# What does this surface ask of a binder? A nanobody worked through change by change

The surface in question is an edge of a small protein, where a greasy patch of strand residues runs into a tail rich in aromatic and aliphatic side chains, with a pair of arginines on a neighbouring loop. The target is a MoaD/ThiS family protein from Eubacteriales; members of this family are small sulfur carriers with a ubiquitin-like fold. The binder is a nanobody, a single antibody domain that reaches its target mainly through three loops, the CDRs, held on a framework.

All structures and outcomes here are computed; nothing has been measured, so whether any of these designs really binds is unknown.

Target sequence: MALIRFLAPFNKITKVDSLQLDVKSIREMAGELVNIFGKEMDVILNKEGELSPGIVILVNRRNAHTLKGADTVLQEDSEVIIVPYIYGG

Starting binder sequence: QVKLEESGGGLVQAGGSLRLSCAASGSTHGINLMGWFRQAPGKEREFVADIDLEYDDTYYADSVKGRFTIYRDNYKNTVYLQMNSLKPEDTAVYYCNALDINPGKQYWGQGTQVTVSS

Computed backbone of the complex, before any changes:
Amino acid sequence: MALIRFLAPFNKITKVDSLQLDVKSIREMAGELVNIFGKEMDVILNKEGELSPGIVILVNRRNAHTLKGADTVLQEDSEVIIVPYIYGG
Amino acid sequence: QVKLEESGGGLVQAGGSLRLSCAASGSTHGINLMGWFRQAPGKEREFVADIDLEYDDTYYADSVKGRFTIYRDNYKNTVYLQMNSLKPEDTAVYYCNALDINPGKQYWGQGTQVTVSS
Repeated sequence: MALIRFLAPFNKITKVDSLQLDVKSIREMAGELVNIFGKEMDVILNKEGELSPGIVILVNRRNAHTLKGADTVLQEDSEVIIVPYIYGG
Repeated sequence: QVKLEESGGGLVQAGGSLRLSCAASGSTHGINLMGWFRQAPGKEREFVADIDLEYDDTYYADSVKGRFTIYRDNYKNTVYLQMNSLKPEDTAVYYCNALDINPGKQYWGQGTQVTVSS
């Protein structure tokens, strides 16, 4: 399972600092996060299903925007860090 | 404890160029990404560009791709935004951002005004 870490202030939405998910891509992860935590997770992908520029996602310390964006592959031992650049307060 | 100081903003005619600088000081060893955002009057702050400080991978908003270049000096403490072919639509306050994933903090500069006249 991939380890998903939520940095502040995103962890206030999830009310947990981390979660393990059995997901194979950032796109699949984003869908599961909406299922678990609701519509506030809709900020991860834009309307075209691509990774939002306003969200930092690091996959094993690499910026997913420079990898394959939403199609970045996640492996069993992947660490994913999620931080919004801007949080509307 | 990271401090970000922006500079290089100003007034420029359309088609001109500016270079913004962001100097990071303090406990900078843990910073993973640095980047630029901008906010025009009456609009939300929007992403412009960022750079990964370990791998130098860069990412740009579509509206600036091909015109703006983000880069850093050899010391990892200063990030630059070279802005070419400026348009009136680029008029905004430009903010530097730094992300330190341990302990999970973001740092913001005070902003520097860029004004592009037609």

Numbering is sequential along each chain, not an antibody scheme.

In the starting model, binder Phe37, Phe47 and Asn97 pack against target Tyr85, and Asp50 hydrogen-bonds to it. Binder Leu99 and Ile101 cover aliphatic residues, including target Val83 and Ile81. In CDR2, Glu54 and Asp57 form salt bridges with target Arg61 and Arg62, Tyr55 lies on Arg62, and Tyr59 reaches Pro53 and His65. Which of these side chains could be exchanged, and for what?

## 1. Thr58 to Ala

Position 58 is in CDR2, at the margin of the interface near target Thr66. What happens if its side chain loses its hydroxyl group?

Result: the variant is predicted to bind better, and it becomes the best design so far.

Both threonine and alanine only graze target Thr66, so the direct contacts do not explain the gain. Elsewhere, binder Asn102 picks up a hydrogen bond to target Arg5, while Gln106 no longer packs on Val83. One possible reason is that a polar group with no partner here is no asset.

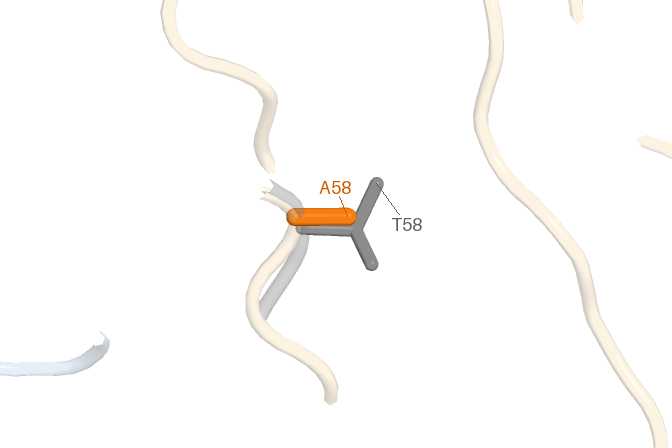
Thr58 to Ala in close-up, with the old side chain in gray and the new one in orange; no target residue, which would be blue, is close enough to be drawn. Here and below, any dashes link polar atoms that lie close in one sampled model; the text counts only contacts that most of the models share.

## 2. Gly104 to Asp

Glycine 104, in CDR3, has no side chain and lies close to target Leu7. Would an acidic side chain find something useful there?

Result: this one comes out behind in the prediction, so the best design so far keeps Gly104.

Asp104 does gain a contact, packing on target Leu7, and binder Trp108 gains a hydrogen bond to the backbone of Ile86. Against that, Phe47 gives up its packing on Tyr85 and Asn102 its hydrogen bond to Arg5. A likely reason is that a charged group is poorly matched to an aliphatic leucine.

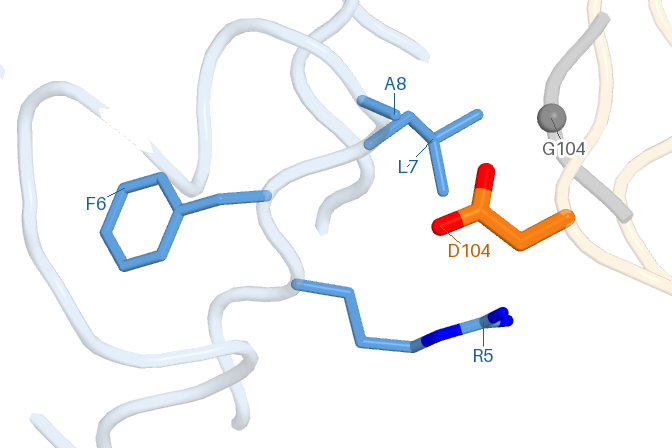
Gly104 to Asp in close-up, with target Arg5, Phe6, Leu7 and Ala8.

## 3. Ile101 to Val, with Gly104 to Asp

Ile101, also in CDR3, packs on target Leu7, Leu58 and Ile81. What if it is trimmed to valine while Asp104 is introduced as well?

Result: the pair is predicted to bind worse and is not carried forward.

Val101 still packs on Ile81, and its backbone hydrogen-bonds to Arg5, but it no longer reaches Leu7 or Leu58. Asp104 again packs on Leu7. Binder Asn32 gains a hydrogen bond to the backbone of Arg61, and Asn102 loses its bond to Arg5. The smaller valine probably covers less greasy surface, yet the two changes came together, so its share of the loss is unknown.

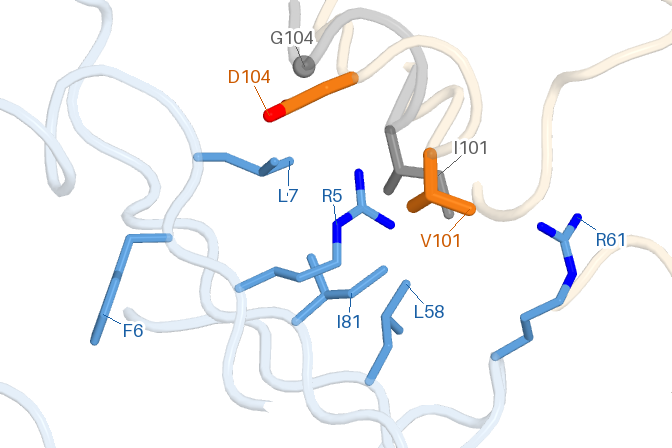
Ile101 to Val and Gly104 to Asp in close-up, with target Arg5, Phe6, Leu7, Leu58, Arg61 and Ile81.

## 4. Asp52 to Gln

Asp52 is in CDR2, brushing target Arg61, Arg62 and Asn63. With two arginines nearby, is it wise to swap an acid for a neutral amide?

Result: in the prediction this variant comes out ahead, and Gln52 joins the best design so far.

The glutamine side chain hydrogen-bonds to the backbone of Arg61 and Asn63 and packs on Arg62, where the aspartate made only glancing contact. There is a price: Leu33 leaves Val56, Ile101 leaves Ile81, and Asp50 loses a hydrogen bond to Asn63. The gain plausibly comes from a longer polar side chain that can bond to the exposed backbone, which seems to matter more here than negative charge.

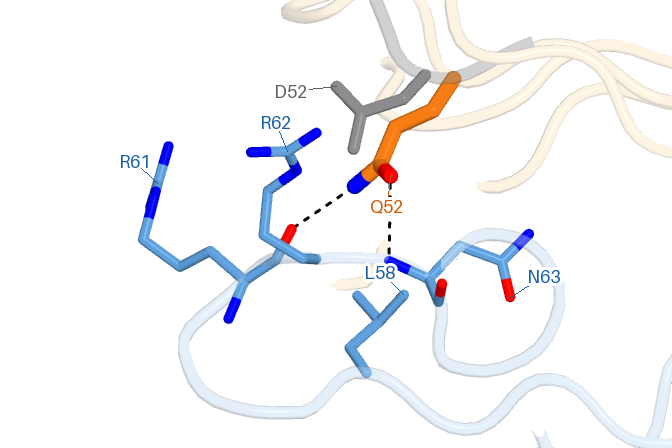
Asp52 to Gln in close-up, with target Leu58, Arg61, Arg62 and Asn63.

## 5. Tyr55 to Glu

Tyr55, in CDR2, lies against target Arg62. Could a negative charge do better beside that positive one?

Result: it is predicted to bind far worse, and Tyr55 stays.

Glu55 still packs on Arg62, but the model shows no salt bridge between them. Nearby, binder Phe37 and Arg45 move their packing from Ile86 to Tyr87. The likeliest reason is the loss of the aromatic ring, whose broad face suits an arginine side chain.

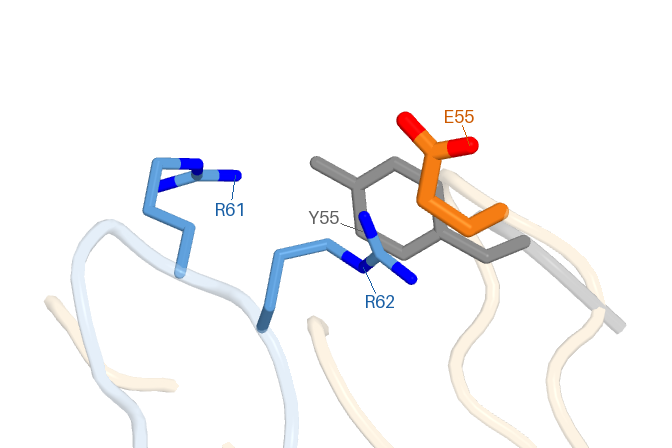
Tyr55 to Glu in close-up, with target Arg61 and Arg62.

## 6. Glu54 to Trp

Next door, Glu54 forms a salt bridge with target Arg61. If a ring suits one arginine, might a large one suit the other?

Result: the prediction puts this variant behind, and Glu54 remains in the best design so far.

Trp54 makes no lasting contact with the target, and the salt bridge is gone. Leu33 gains packing on Val56 and Gln52 on Asn63, without making up the difference. Losing the charge that paired with Arg61 is the probable cause.

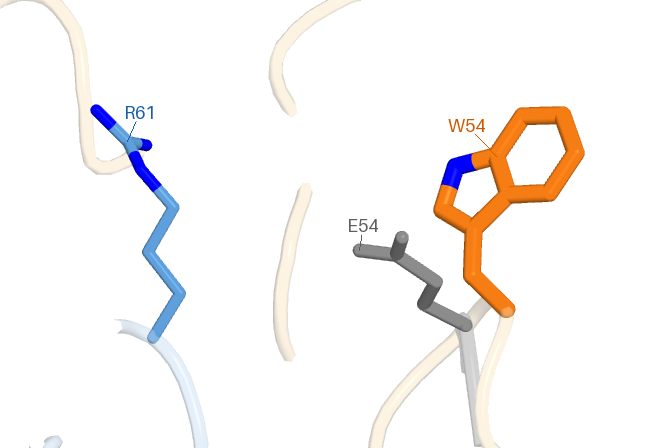
Glu54 to Trp in close-up, with target Arg61.

## 7. Ala58 to Thr

Now that Gln52 is in place, does position 58 still prefer alanine, or can threonine return?

Result: worse, according to the prediction; Ala58 is kept.

Either residue merely skims target Thr66, as before. The one listed difference is that binder Asp50 no longer packs on Tyr85. The contacts at position 58 do not explain the result, but it agrees with the first variant.

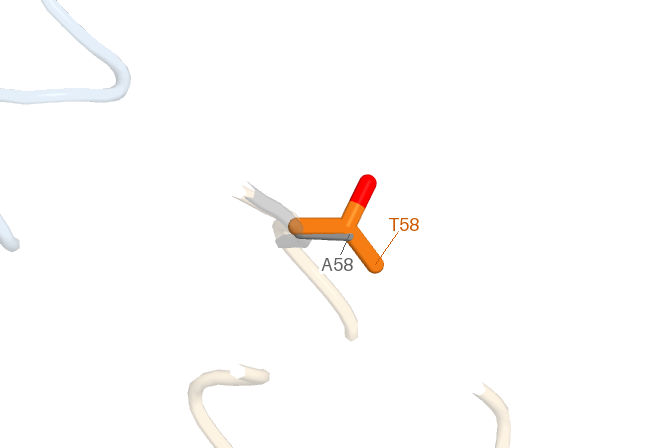
Ala58 to Thr in close-up; no target residue is close enough to be drawn.

## 8. Ala58 to Thr, with Gly104 to Asp

What if threonine at 58 is combined with aspartate at 104, now beside target Leu7 and Ala8?

Result: the double variant is predicted to bind worse, and the best design so far is unchanged.

Asp104 packs on Leu7 and its side chain hydrogen-bonds to the backbone of Ala8, a fuller set of contacts than before. Leu33 also gains packing on Val56. Meanwhile Asp50 loses its packing on Tyr85, and Gln106 its hydrogen bond to the backbone of Tyr85. Both changes were already unfavorable alone, though Gly104 to Asp was tried alone only before Gln52 arrived.

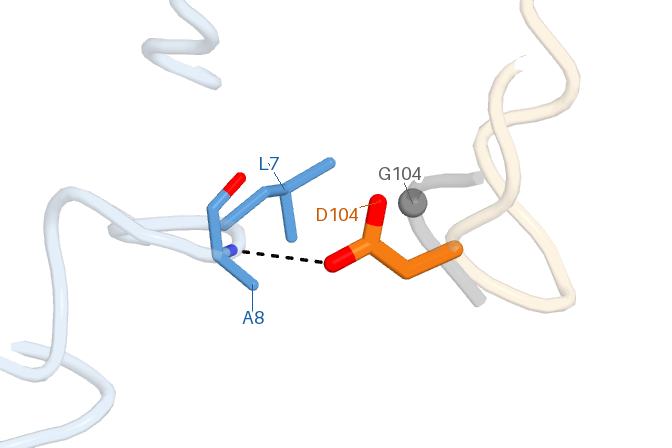
Gly104 to Asp, from the double variant with Ala58 to Thr, in close-up with target Leu7 and Ala8.

## 9. Gln106 to Asn

Gln106, in CDR3, hydrogen-bonds to the backbone of target Pro84 and Tyr85 and packs on Tyr85. Asparagine carries the same amide on a shorter side chain. Is that enough?

Result: this change comes out behind, as the model sees it, and Gln106 stays.

Asn106 keeps every contact listed for glutamine, so its own contacts do not account for the loss. The differences lie elsewhere: Arg45 leaves Ile86 and Tyr59 leaves Pro53. The shorter side chain may fit less comfortably, but that is only a guess.

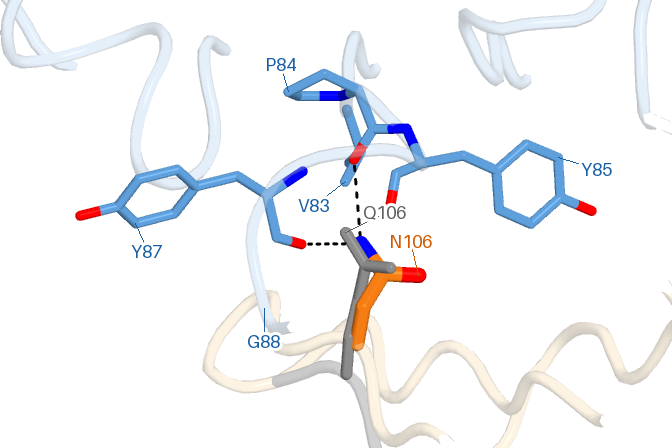
Gln106 to Asn in close-up, with target Val83, Pro84, Tyr85, Tyr87 and Gly88.

## 10. Leu99 to Gln

Leu99, in CDR3, packs on target Val56 and Val83. Can a polar side chain of similar length take its place?

Result: far worse in the prediction, so Leu99 is retained.

Gln99 abandons both valines and packs on Tyr85 instead. Leu33 gains contact with Val56, while Arg45 loses Ile86. The inference is simple: an amide is a poor partner for two aliphatic side chains that leucine covers well.

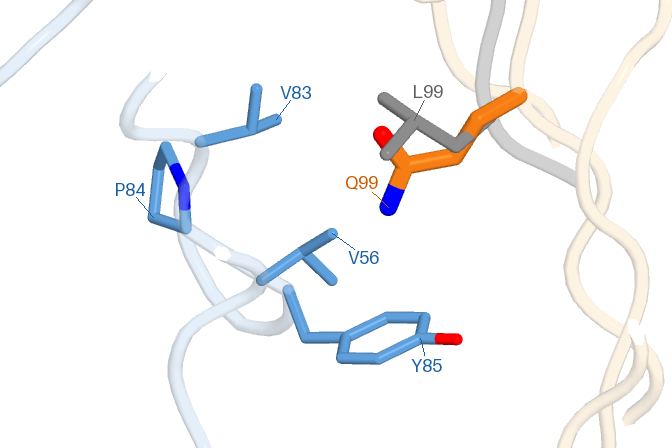
Leu99 to Gln in close-up, with target Val56, Val83, Pro84 and Tyr85.

## 11. Asp57 to Ser, with Gln106 to His

Asp57, in CDR2, forms a salt bridge with target Arg62 and packs on Thr66. What if it becomes serine while Gln106 becomes histidine?

Result: the pair is predicted to bind worse and is left behind.

Ser57 keeps the packing on Thr66 but not the salt bridge. His106 only skims Tyr85 and loses the hydrogen bonds to the backbone of Pro84 and Tyr85. New packing by Leu33 on Val56 and Tyr55 on Arg61 does not compensate. Lost charge pairing and lost hydrogen bonds could both contribute, and this variant cannot separate them.

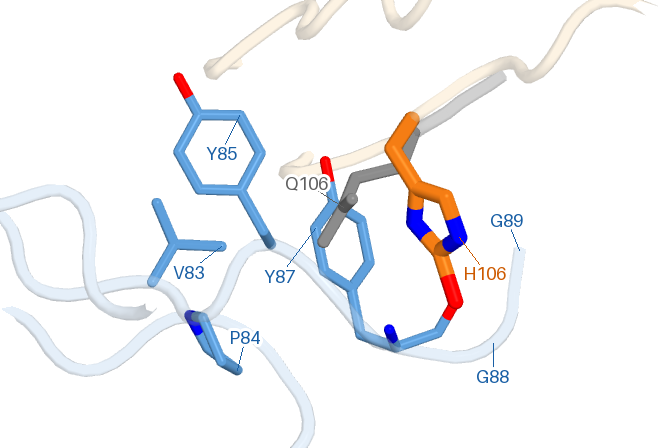
Gln106 to His, from the double variant with Asp57 to Ser, in close-up with target Val83, Pro84, Tyr85, Tyr87, Gly88 and Gly89.

## 12. Asp50 to Phe

Asp50, at the start of CDR2, hydrogen-bonds to target Tyr85 and packs on it. With so much greasy surface around, would phenylalanine be a better choice?

Result: the variant falls far behind in the prediction, and Asp50 stays.

Phe50 packs on Val56 but has no way to replace the side chain's hydrogen bond to Tyr85. Phe47 also leaves Tyr85, Arg45 leaves Ile86 and Tyr59 leaves Pro53, despite new contacts from Leu33 and Ile101. The probable reason is that this spot needs a polar partner for the tyrosine.

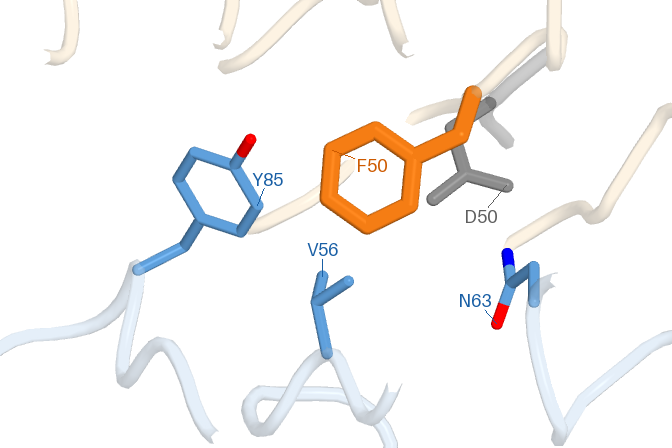
Asp50 to Phe in close-up, with target Val56, Asn63 and Tyr85.

## 13. Asp57 to Asn, with Leu99 to Thr

Suppose Asp57 loses only its charge, and Leu99 gives way to the smaller, more polar threonine. Does the interface hold?

Result: predicted to bind worse, the pair is not adopted.

The binder shifts on the target. Asn57 now grazes Leu7, Ala8 and Asn11 instead of pairing with Arg62, and Thr99 grazes Leu58 and Arg61 instead of packing on the valines. Contacts with Tyr85 and Ile86 are lost as well. Weaker charge pairing and weaker greasy packing are both plausible causes, but neither can be singled out.

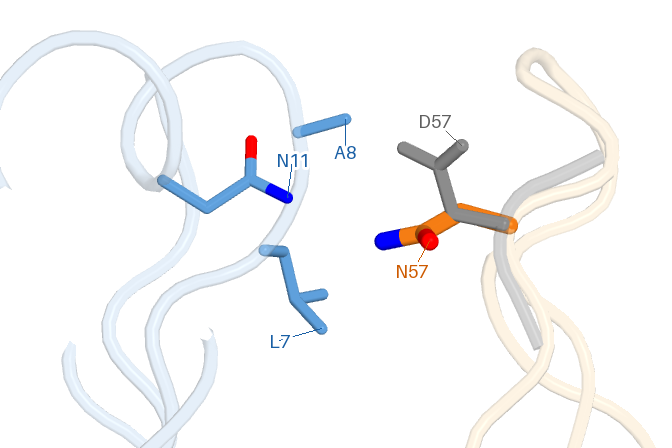
Asp57 to Asn, from the double variant with Leu99 to Thr, in close-up with target Leu7, Ala8 and Asn11, the old binder laid onto the new pose.

## 14. Asp50 to Lys

Asp50 returns to the question. If a polar side chain is wanted opposite Tyr85, will a positively charged one serve?

Result: it is predicted to bind far worse, and Asp50 is kept again.

The model does not settle on a trustworthy placement for this variant, so its new contacts cannot be read. What is at stake is the hydrogen bond and packing between Asp50 and Tyr85. Reversing the charge, on a longer side chain, is the likely source of trouble.

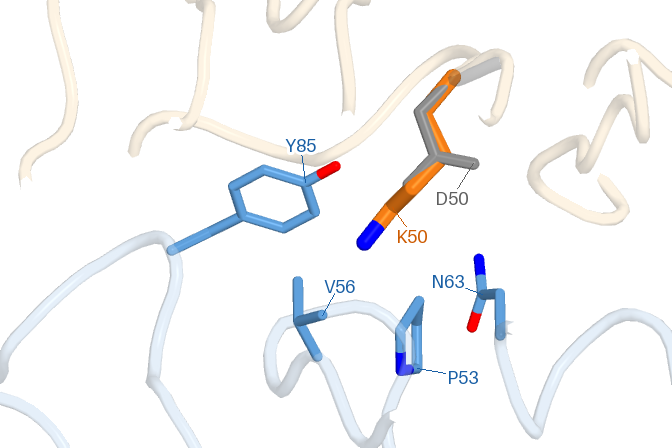
Asp50 to Lys in close-up, with target Pro53, Val56, Asn63 and Tyr85, the variant laid onto the earlier design's pose.

## 15. Leu33 to Ile, with Tyr55 to Phe

Leu33, in CDR1, brushes target Val56, Leu58, Asn63 and Tyr85. What if it becomes isoleucine, while Tyr55 keeps its ring but drops its hydroxyl?

Result: the pair comes out ahead in the prediction, and both changes enter the best design so far.

Ile33 still makes only light contact, now without Asn63. Phe55 packs on both Arg61 and Arg62, where tyrosine packed on Arg62 alone. Gln106 gains a hydrogen bond to the backbone of Ile86, and Phe37 and Arg45 move from Ile86 to Tyr87, though Asp50 loses its packing on Tyr85. An aromatic ring resting on two arginines is a reasonable explanation, but the pair does not show which change matters.

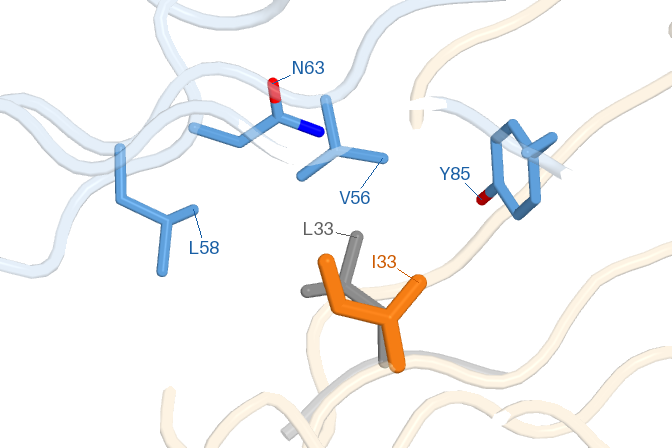
Leu33 to Ile, from the double variant with Tyr55 to Phe, in close-up with target Val56, Leu58, Asn63 and Tyr85.

## 16. Tyr59 to Ala

Tyr59, in CDR2, packs on target Pro53 and His65 and hydrogen-bonds to His65. How much depends on that side chain?

Result: far worse, the prediction says, and Tyr59 remains.

With alanine, the model again finds no placement it can trust, so there are no new contacts to interpret. Alanine can supply neither the ring nor the hydrogen bond, which probably explains the size of the drop.

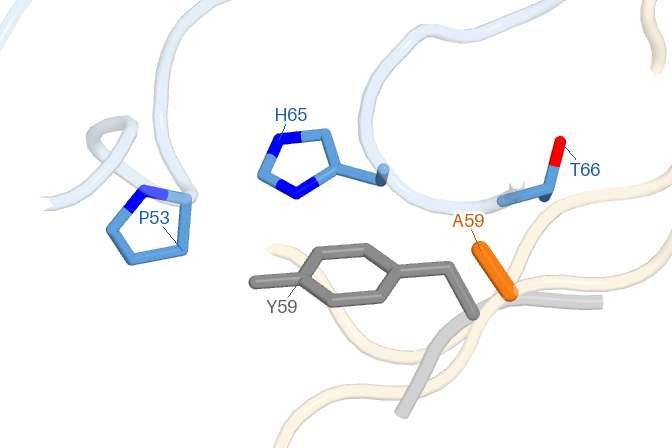
Tyr59 to Ala in close-up, with target Pro53, His65 and Thr66.

## The overall best design

The best design overall is the one carrying Ile33, Gln52, Phe55 and Ala58. It is predicted to bind far better than the starting binder, although its modelled interface is only moderately confident.

Final binder sequence: QVKLEESGGGLVQAGGSLRLSCAASGSTHGINIMGWFRQAPGKEREFVADIQLEFDDAYYADSVKGRFTIYRDNYKNTVYLQMNSLKPEDTAVYYCNALDINPGKQYWGQGTQVTVSS

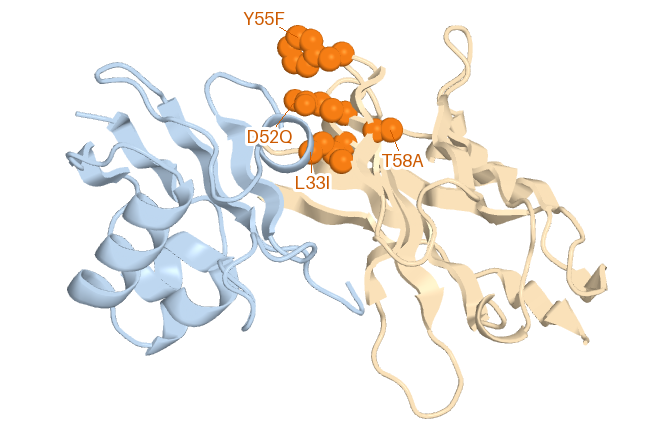
The whole final complex, with the target in pale blue, the binder in pale orange and the side chains that differ from the start as orange spheres.

## What this target wants from a binder

The predictions favor a binder that treats this surface as three neighbourhoods.

Around target Tyr85, position 50 wants aspartate: phenylalanine and lysine are both predicted to be far worse. Position 106 favors glutamine, which bonds to the target's backbone; asparagine falls behind alone, and histidine does so alongside another change. Framework residues Phe37, Arg45 and Phe47 also lie here, but they were never varied.

Over the aliphatic patch, position 99 wants a greasy side chain such as leucine. Glutamine is far worse, and threonine sits in a losing pair. Isoleucine at 101 looks sensible, though valine was tried only together with Asp104. Glycine at 104 is favored, since aspartate there loses alone and in both pairs.

Along the arginine loop, position 54 favors glutamate, facing Arg61. Aspartate at 57, facing Arg62, is probably useful, but its replacements were tested only in pairs. Position 52 prefers glutamine to aspartate, and position 55 an aromatic ring to glutamate; phenylalanine's edge over tyrosine is unproven because Ile33 came with it. At the margin, position 59 needs its tyrosine rather than alanine, and position 58 prefers alanine to threonine for reasons the contacts do not reveal.

What to avoid, then, is polar side chains over the valines, loss of the acid at 50 or 54, and the assumption that more contacts mean a better prediction: Asp104 gains contacts each time and never comes out ahead.